# Reading a Binder Interface on a Phosphopantetheine-Binding Protein

The target is a phosphopantetheine-binding protein from Micromonosporaceae, and the chain shown may be one domain of it. Proteins of this family carry their cargo on a phosphopantetheine arm attached to a conserved serine.

Target sequence: MIIESPVDTPSVPWHPRYEQVLREHLPDAAATLRGSDSLFDLGLDSFDMVELLVALEAAFGVIFPDETLTADTFATVGSLWAALAELLPTPPDGLADNSPPRADDRSGGR

The site mixes greasy and acidic residues. F40, F47, M49, V50, L53, V54 and F74 offer hydrophobic surface, while D45, D48, E51, E57 and D66 bring negative charge. S46 sits among them.

The binder is a 65-residue minibinder with three helices.

Starting design: RRRRRRRIRRLVDRLSPAALRRYLRFVRSLLEAAPRSSDDAEAIYEFRQSGIDFIEEVERRRRAA

Folding the sequences together gives this model.
């Protein structure tokens, strides 16, 4: 008997929206992206990287600091995500997100 | 094929001079560190050429102002 465990689900370290935006700029739809994948090897030229930068800023409402606009940042899927993630607010405490409001009523309209 | 140039011009036309200076610096950084994968000389050429095209369009806009 085999228990359905999520062993086949790759644990990606990035937000799904990041992957969605990134894939919109990739010429070939790779089935799996890895953090070590080179953006150049995935088919981005240097103007594509400018467009990707602009698209990520718009999608997440952020502005990359000047010191992050470097070839190292845009080297791989993982390095770009790491720079973006530093600009995003920490999700409101993943544990606290499950805390229901104490007032267990939605007494309409107040 | 050459839709890239049209995309470049469209972006450049909407950017402020300060933003253009920031992205110009970014593109120059990309070209300086260009990938050293010598297996695909065509891809390396296209990577450099697209950055050069962006730089040229920014310069063209600056002269037209």

In its modelled complex, helix 1 sets R4, R7, I8 and L11 near the target's F47 and its acids. Helix 2 places F26 in a hydrophobic pocket, and helix 3 lays its own F47 over the target's F40, D45, S46 and M49. Both chains have an F47, so the text always says whose is meant.

Structures and binding changes alike are computed predictions; no measurement has confirmed them. Each step starts from the working design, the best so far.

## 1. I8Q and F47N

Is the I8Q, F47N variant a stronger binder than the working design?

Prediction: No, weaker. The working design stays. Binder Q8 still touches the target's F47, as I8 did. Binder N47 keeps F40 and D45 but loses its packing against S46 and M49, gaining side-chain hydrogen bonds to S46. A small polar group probably replaces the lost aromatic surface poorly, though the two mutations are not separated.

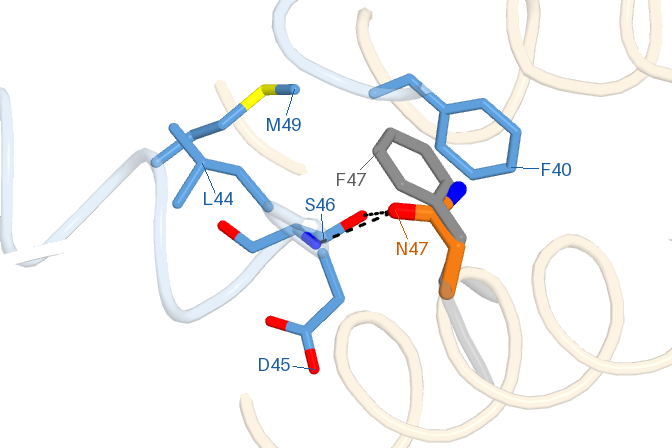
Close-up of F47N with target residues F40, L44, D45, S46 and M49; the old side chain is gray, the new one orange and the target blue. Only one of the repeated predictions is pictured each time, with dashes for its possible hydrogen bonds; the description keeps to bonds found in a majority of the models.

## 2. R7N, I8L and L31T

Say whether R7N, I8L and L31T together raise binding.

Prediction: They don't; they lower it by a large margin, and the working design is kept. Binder R7 forms salt bridges with the target's D48 and E51; N7 keeps only contact with the target's F47. L8 touches that same phenylalanine, as I8 did, and position 31 stays at the fringe near S46. The lost positive charge is the likeliest cost, since asparagine is neutral.

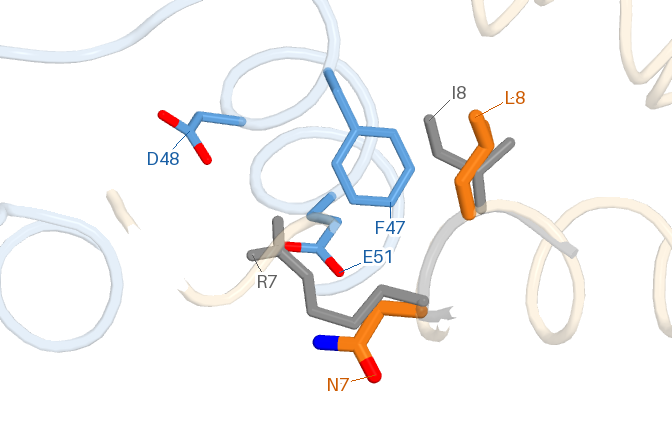
Close-up of R7N and I8L with target residues F47, D48 and E51.

## 3. R22K, F47Y and F54I

Label the R22K, F47Y, F54I variant as gain, loss, or neutral with respect to binding.

Prediction: Loss, and a large one; the working design is unchanged. Binder K22 trades the salt bridge with D66 for one with E57 and still hydrogen-bonds to the backbone of F64. Binder Y47 keeps F40, D45 and M49 but no longer packs against S46. I54 still meets the target's F47, and S50 loses its hydrogen bond to D45. These modest shifts don't explain so big a drop.

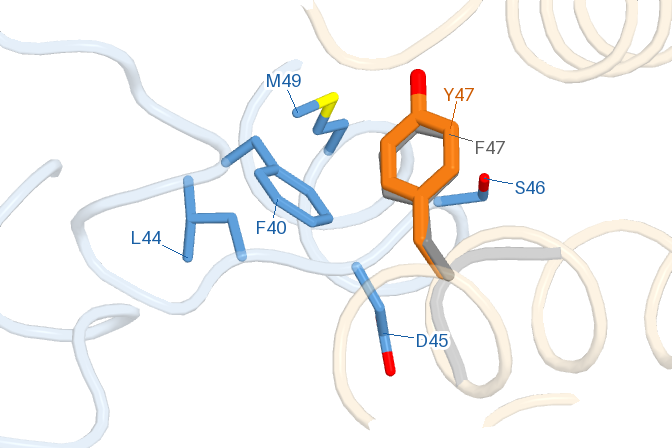
Close-up of F47Y with target residues F40, L44, D45, S46 and M49.

## 4. F26L, S29D and S50A

How does the combination of F26L, S29D and S50A look for binding?

Prediction: Unremarkable, with binding about unchanged, so the working design stands. Binder F26 fills a pocket lined by M49, V50, L53, L69, T70 and F74; L26 reaches only the last three. D29 gains contact with T70 and a hydrogen bond to the backbone of A71. A50 gives up the serine's hydrogen bonds around D45, S46 and the target's F47, keeping contact with D45. Gains and losses may offset one another.

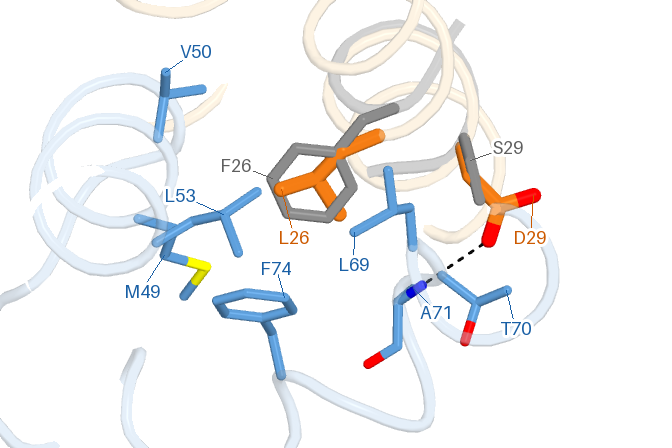
Close-up of F26L and S29D with target residues M49, V50, L53, L69, T70, A71 and F74.

## 5. R4M, F26M and A33S

Indicate whether R4M, F26M and A33S raise, lower, or preserve binding to the target.

Prediction: They lower it, and the working design remains. Binder R4 makes a salt bridge with D45; M4 instead rests against the target's F47. M26 keeps most of the pocket but loses T70, and position 33 stays only marginally close to A71. Losing a charge pair beside an acid is a plausible cost, but F26M may contribute too.

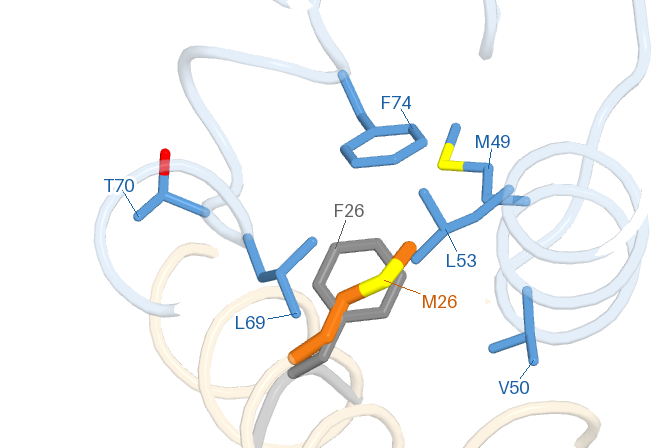
Close-up of F26M with target residues M49, V50, L53, L69, T70 and F74.

## 6. L11K and L30A

Tell me whether L11K and L30A affect how the binder binds the target.

Prediction: They seem to: binding weakens greatly, and the working design is kept. Binder K11 still touches the target's F47, as L11 did. L30 covers S46, M49 and A71, whereas A30 is left with a faint contact to A71. Nearby, R7 loses its salt bridge with D48 and F26 its contact with L53. The smaller, less greasy surface probably hurts, but the pair can't be split.

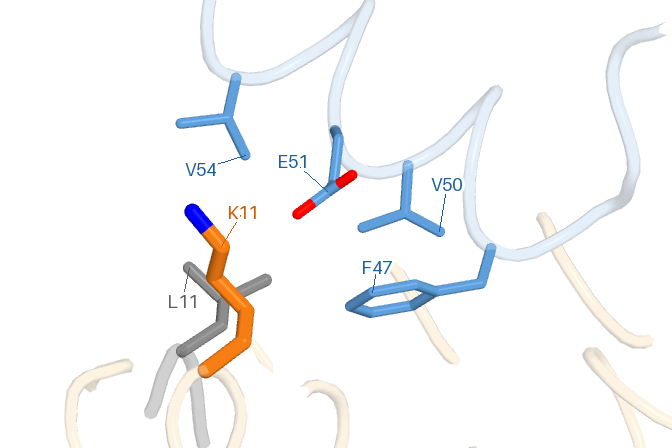
Close-up of L11K with target residues F47, V50, E51 and V54.

## 7. I8Y and Y23E

Is the I8Y, Y23E variant a stronger binder than the working design?

Prediction: No, weaker; the working design holds. Binder Y8 meets the target's F47 just as I8 did. Y23 packs against L53 and V54 and hydrogen-bonds to E57, while E23 touches V50 and puts a negative charge near E57. R22 also loses its links to F64 and D66. Repulsion between like charges is a reasonable suspect.

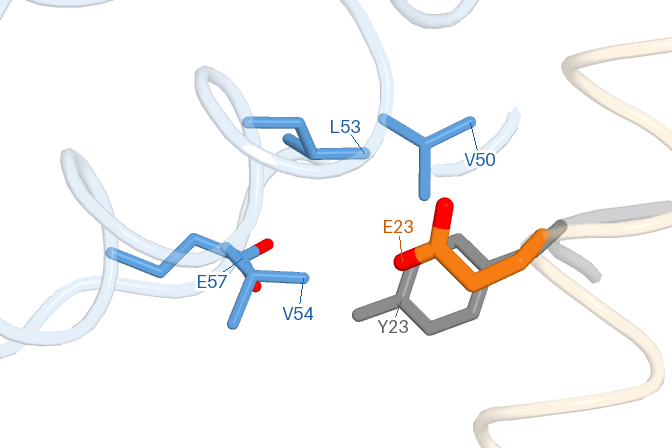
Close-up of Y23E with target residues V50, L53, V54 and E57.

## 8. V27F, A43G and E46K

Say whether V27F, A43G and E46K together raise binding.

Prediction: They don't; they lower it sharply, leaving the working design in place. Binder V27 only grazes V50, while F27 gains contact with S46, V50 and the target's F47. G43 loses most of the alanine's contact with F40, and position 46 stays peripheral to D45. The added contacts at 27 don't translate into better predicted binding, and the contacts don't show why.

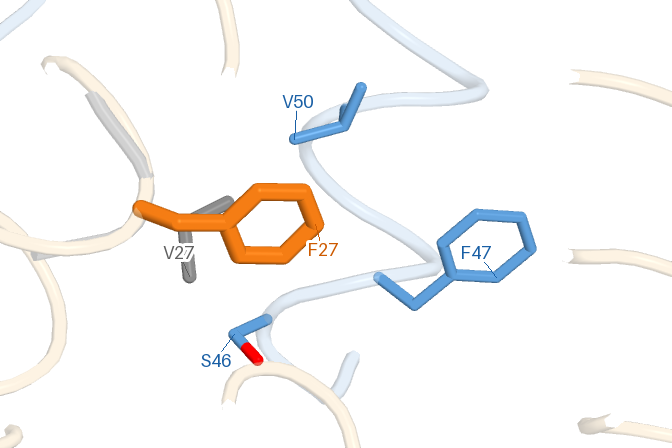
Close-up of V27F with target residues S46, F47 and V50.

## 9. A43R and I44G

Label the A43R, I44G variant as gain, loss, or neutral with respect to binding.

Prediction: Neutral, or close to it; the working design stays. Binder R43 keeps the alanine's contact with F40 and adds G43 of the target, plus a hydrogen bond to the backbone of F40. G44 loses most of the isoleucine's contact with F40. One may compensate for the other.

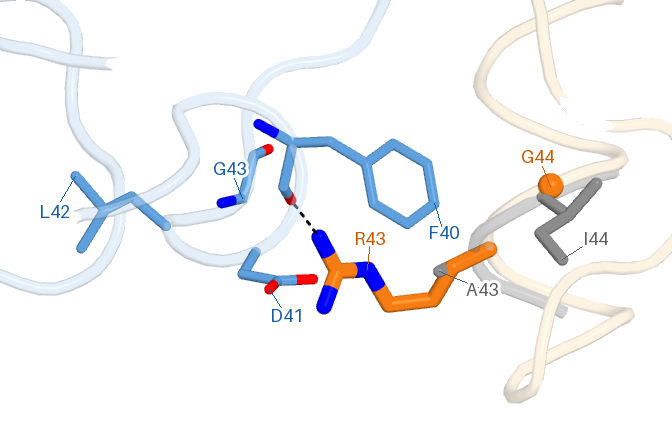
Close-up of A43R and I44G with target residues F40, D41, L42 and G43.

## 10. V27A, S38G and S50A

How does the combination of V27A, S38G and S50A look for binding?

Prediction: Promising: binding improves, and this variant becomes the working design. Binder A27 stays at the edge of V50, and position 38 has no steady contact before or after. A50 drops the serine's hydrogen bonds but touches D45 and the target's F47. Binder F47 gains a backbone-to-backbone hydrogen bond with S46, while A43 loses its packing against F40. The serine's hydrogen bonds look dispensable, but no single mutation can claim the gain.

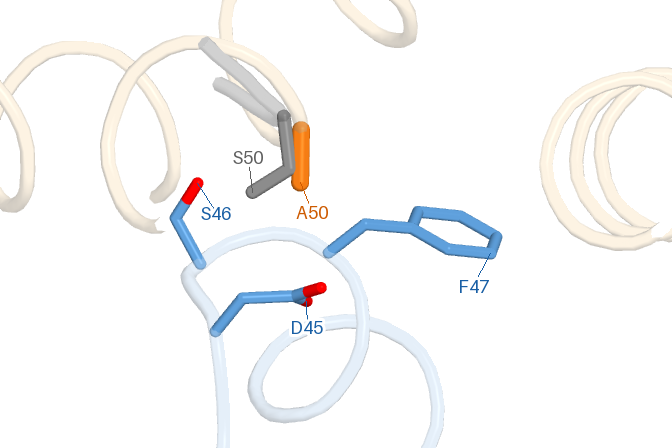
Close-up of S50A with target residues D45, S46 and F47.

## 11. L11K and L31H

Indicate whether L11K and L31H raise, lower, or preserve binding to the target.

Prediction: They lower it by a large margin, so the working design is retained. Binder L11 now packs against the target's F47 and V54; K11 keeps F47, loses V54 and touches E51. H31 loses a marginal contact with S46, and G51 loses its backbone hydrogen bond to S46. A charged side chain probably suits this greasy patch less well than leucine.

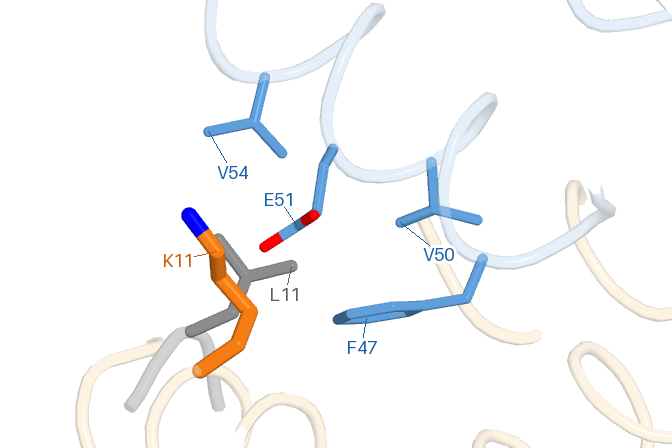
Close-up of L11K with target residues F47, V50, E51 and V54.

## 12. A43L and A50V

Tell me whether A43L and A50V affect how the binder binds the target.

Prediction: They seem to: binding weakens greatly, and the working design stays. Binder L43 gains firmer contact with F40, and V50 touches D45 and the target's F47 just as A50 did. Binder F47 loses its backbone-to-backbone hydrogen bond with S46. Added bulk may disturb the fit, but the contacts don't settle it.

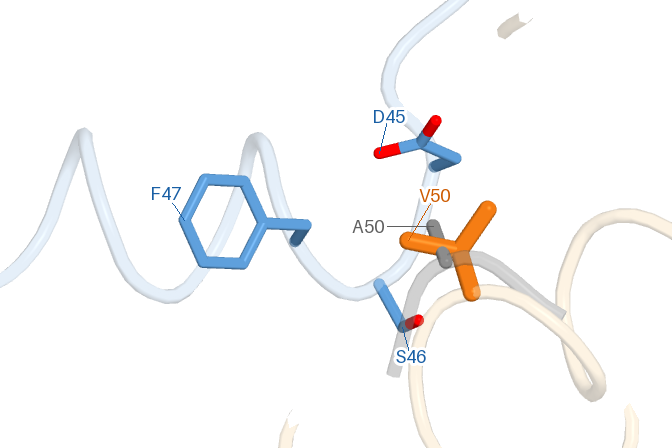
Close-up of A50V with target residues D45, S46 and F47.

## 13. R1S and E32D

Is the R1S, E32D variant a stronger binder than the working design?

Prediction: Yes, stronger; it becomes the working design. Neither binder position has steady contact with the target, before or after. Elsewhere A43 regains F40, while R22 loses contact with L69 and Y23 loses packing against E57. The contacts offer no clear reason for the gain.

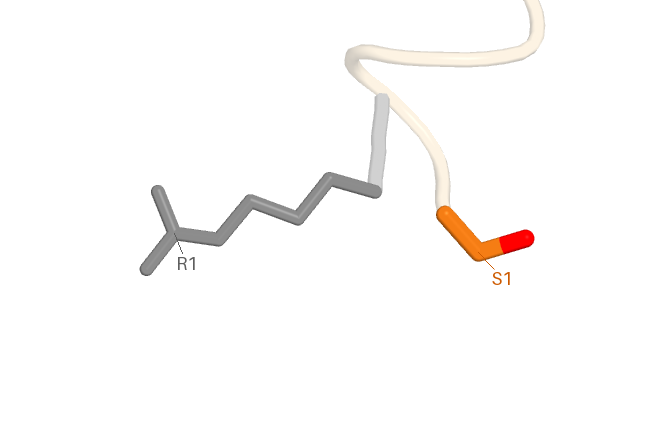
Close-up of R1S, with no target residue close enough to be drawn.

## 14. R14L, F26M and R48Y

Say whether R14L, F26M and R48Y together raise binding.

Prediction: They don't; they lower it heavily, and the working design is kept. Binder M26 holds most of the pocket but loses T70. L14 and Y48 give up only faint contacts, with V54 and S46. Around them, A43 and binder F47 lose F40, and binder D40 comes near D45, like charge to like. That repulsion may add to the cost, though three mutations are mixed here.

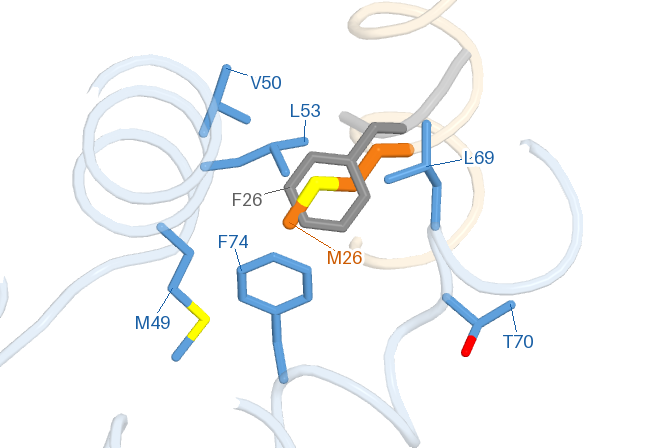
Close-up of F26M with target residues M49, V50, L53, L69, T70 and F74.

## 15. S29E and E46N

Label the S29E, E46N variant as gain, loss, or neutral with respect to binding.

Prediction: Neutral, roughly; the working design is unchanged. Binder S29 hydrogen-bonds to the backbone of L69, and E29 keeps only a slight contact there. Position 46 stays on the margin of D45 with either residue. The serine's hydrogen bond therefore seems to contribute little.

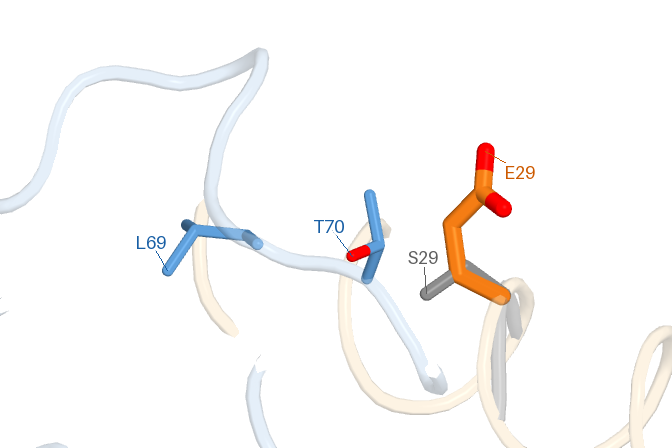
Close-up of S29E with target residues L69 and T70.

## 16. F26Y, I44A and F47L

How does the combination of F26Y, I44A and F47L look for binding?

Prediction: Poor; binding deteriorates greatly, and the working design stands. Binder Y26 loses T70 but keeps the rest of its pocket. A44 loses a faint touch on F40. Binder L47 keeps its backbone hydrogen bonds with S46 and its contact with F40 and D45, but no longer packs against S46 or M49. Less aromatic surface at 47 may matter, though the drop can't be assigned to one change.

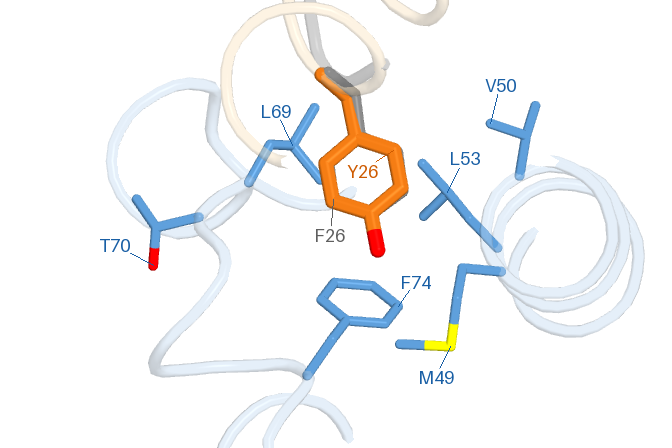
Close-up of F26Y with target residues M49, V50, L53, L69, T70 and F74.

## 17. R25A, D39R and A65Q

Indicate whether R25A, D39R and A65Q raise, lower, or preserve binding to the target.

Prediction: They preserve it, more or less, and the working design stays. Binder A25 loses the arginine's salt bridge with D66. R39 gains contact with F40 and D41 and a hydrogen bond to the backbone of F40, where D39 had nothing steady. Position 65 is clear of the target throughout. The new contacts may make up for the lost salt bridge.

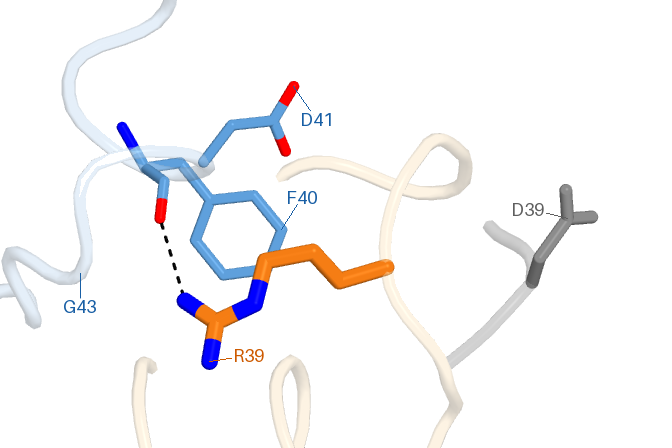
Close-up of D39R, with the old binder laid onto the new pose and target residues F40, D41 and G43.

## 18. R22F, F26N and F47S

Tell me whether R22F, F26N and F47S affect how the binder binds the target.

Prediction: They seem to: binding weakens greatly, and the working design is kept. Binder R22 pairs with E57 and D66, F26 fills its pocket, and binder F47 covers F40, D45, S46 and M49. For the variant, the model gives no reliable placement, so its new contacts can't be read. Removing a charge and two aromatic groups at once fits a large loss, but not a division of blame.

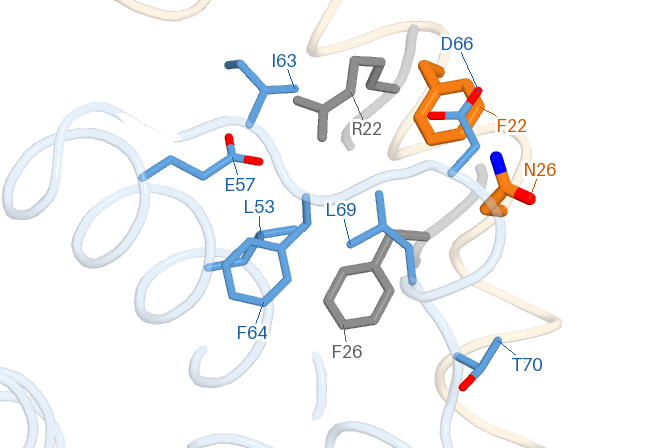
Close-up of F26N and R22F, with the variant laid onto the earlier design's pose and target residues L53, E57, I63, F64, D66, L69 and T70.

## 19. A27I, E46H and F47D

Is the A27I, E46H, F47D variant a stronger binder than the working design?

Prediction: No, weaker; the working design remains. Binder I27 gains contact with S46 and V50, and H46 loses a faint one with D45. Binder D47 still touches F40 and D45 and gains side-chain hydrogen bonds to S46, but it loses M49 and the backbone hydrogen bonds. A negative charge beside D45 is probably unwelcome.

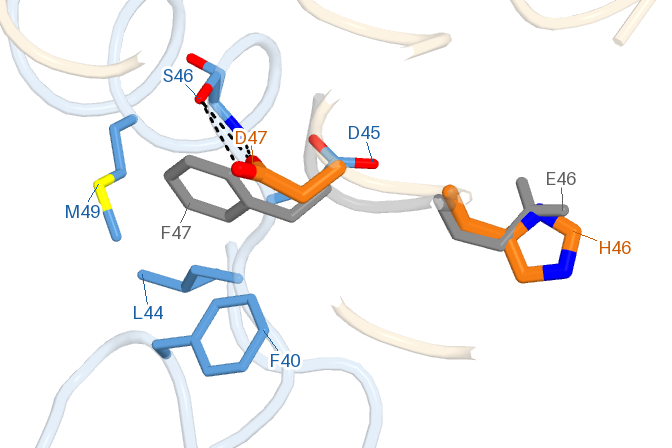
Close-up of F47D and E46H with target residues F40, L44, D45, S46 and M49.

## The design that results

The best design overall is the one carried forward from step 13. It differs from the start by R1S, V27A, S38G, E32D and S50A, and it is predicted to bind better than the start.

Final design: SRRRRRRIRRLVDRLSPAALRRYLRFARSLLDAAPRSGDDAEAIYEFRQAGIDFIEEVERRRRAA

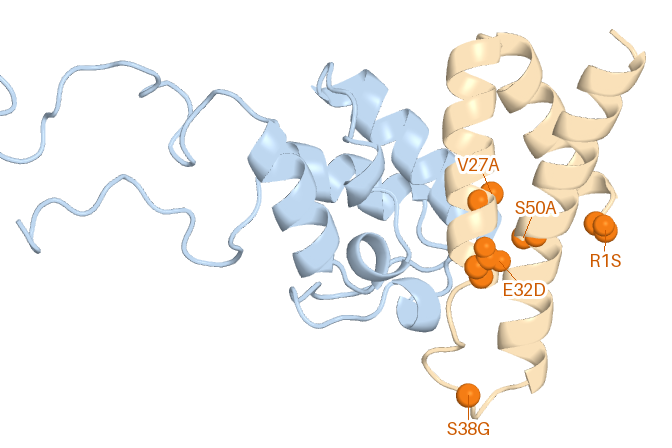
The whole final complex, with the target pale blue, the binder pale orange and the side chains that differ from the start as orange spheres.

## What this target wants from a binder

The predictions favor phenylalanine at binder position 47, over the target's F40, D45, S46 and M49. Asparagine, tyrosine, leucine, serine and aspartate all appear in weaker variants, though never alone. Position 26 favors a large hydrophobic side chain, and phenylalanine is the safest choice: methionine, tyrosine and asparagine appear only in losing combinations, while leucine appears in one that holds level.

On helix 1, leucine at 11 looks preferable to lysine, which accompanies a large loss twice. Arginine at 4 and 7 suits the acids D45, D48 and E51, and arginine at 22 suits E57 and D66, but each case rests on mixed variants. Not every salt bridge seems essential, since losing the one at 25 comes in a combination that holds level.

Small residues look favorable at 27 and 50. Alanine at both is part of an improvement, whereas bulkier replacements come with losses. Position 29 tolerates acidic residues in the combinations tried.

The predictions advise against placing negative charge near D45 or E57, trimming L30, or trusting extra contacts alone to mean tighter binding. Mutations away from the interface can also accompany a predicted gain that the contacts leave unexplained.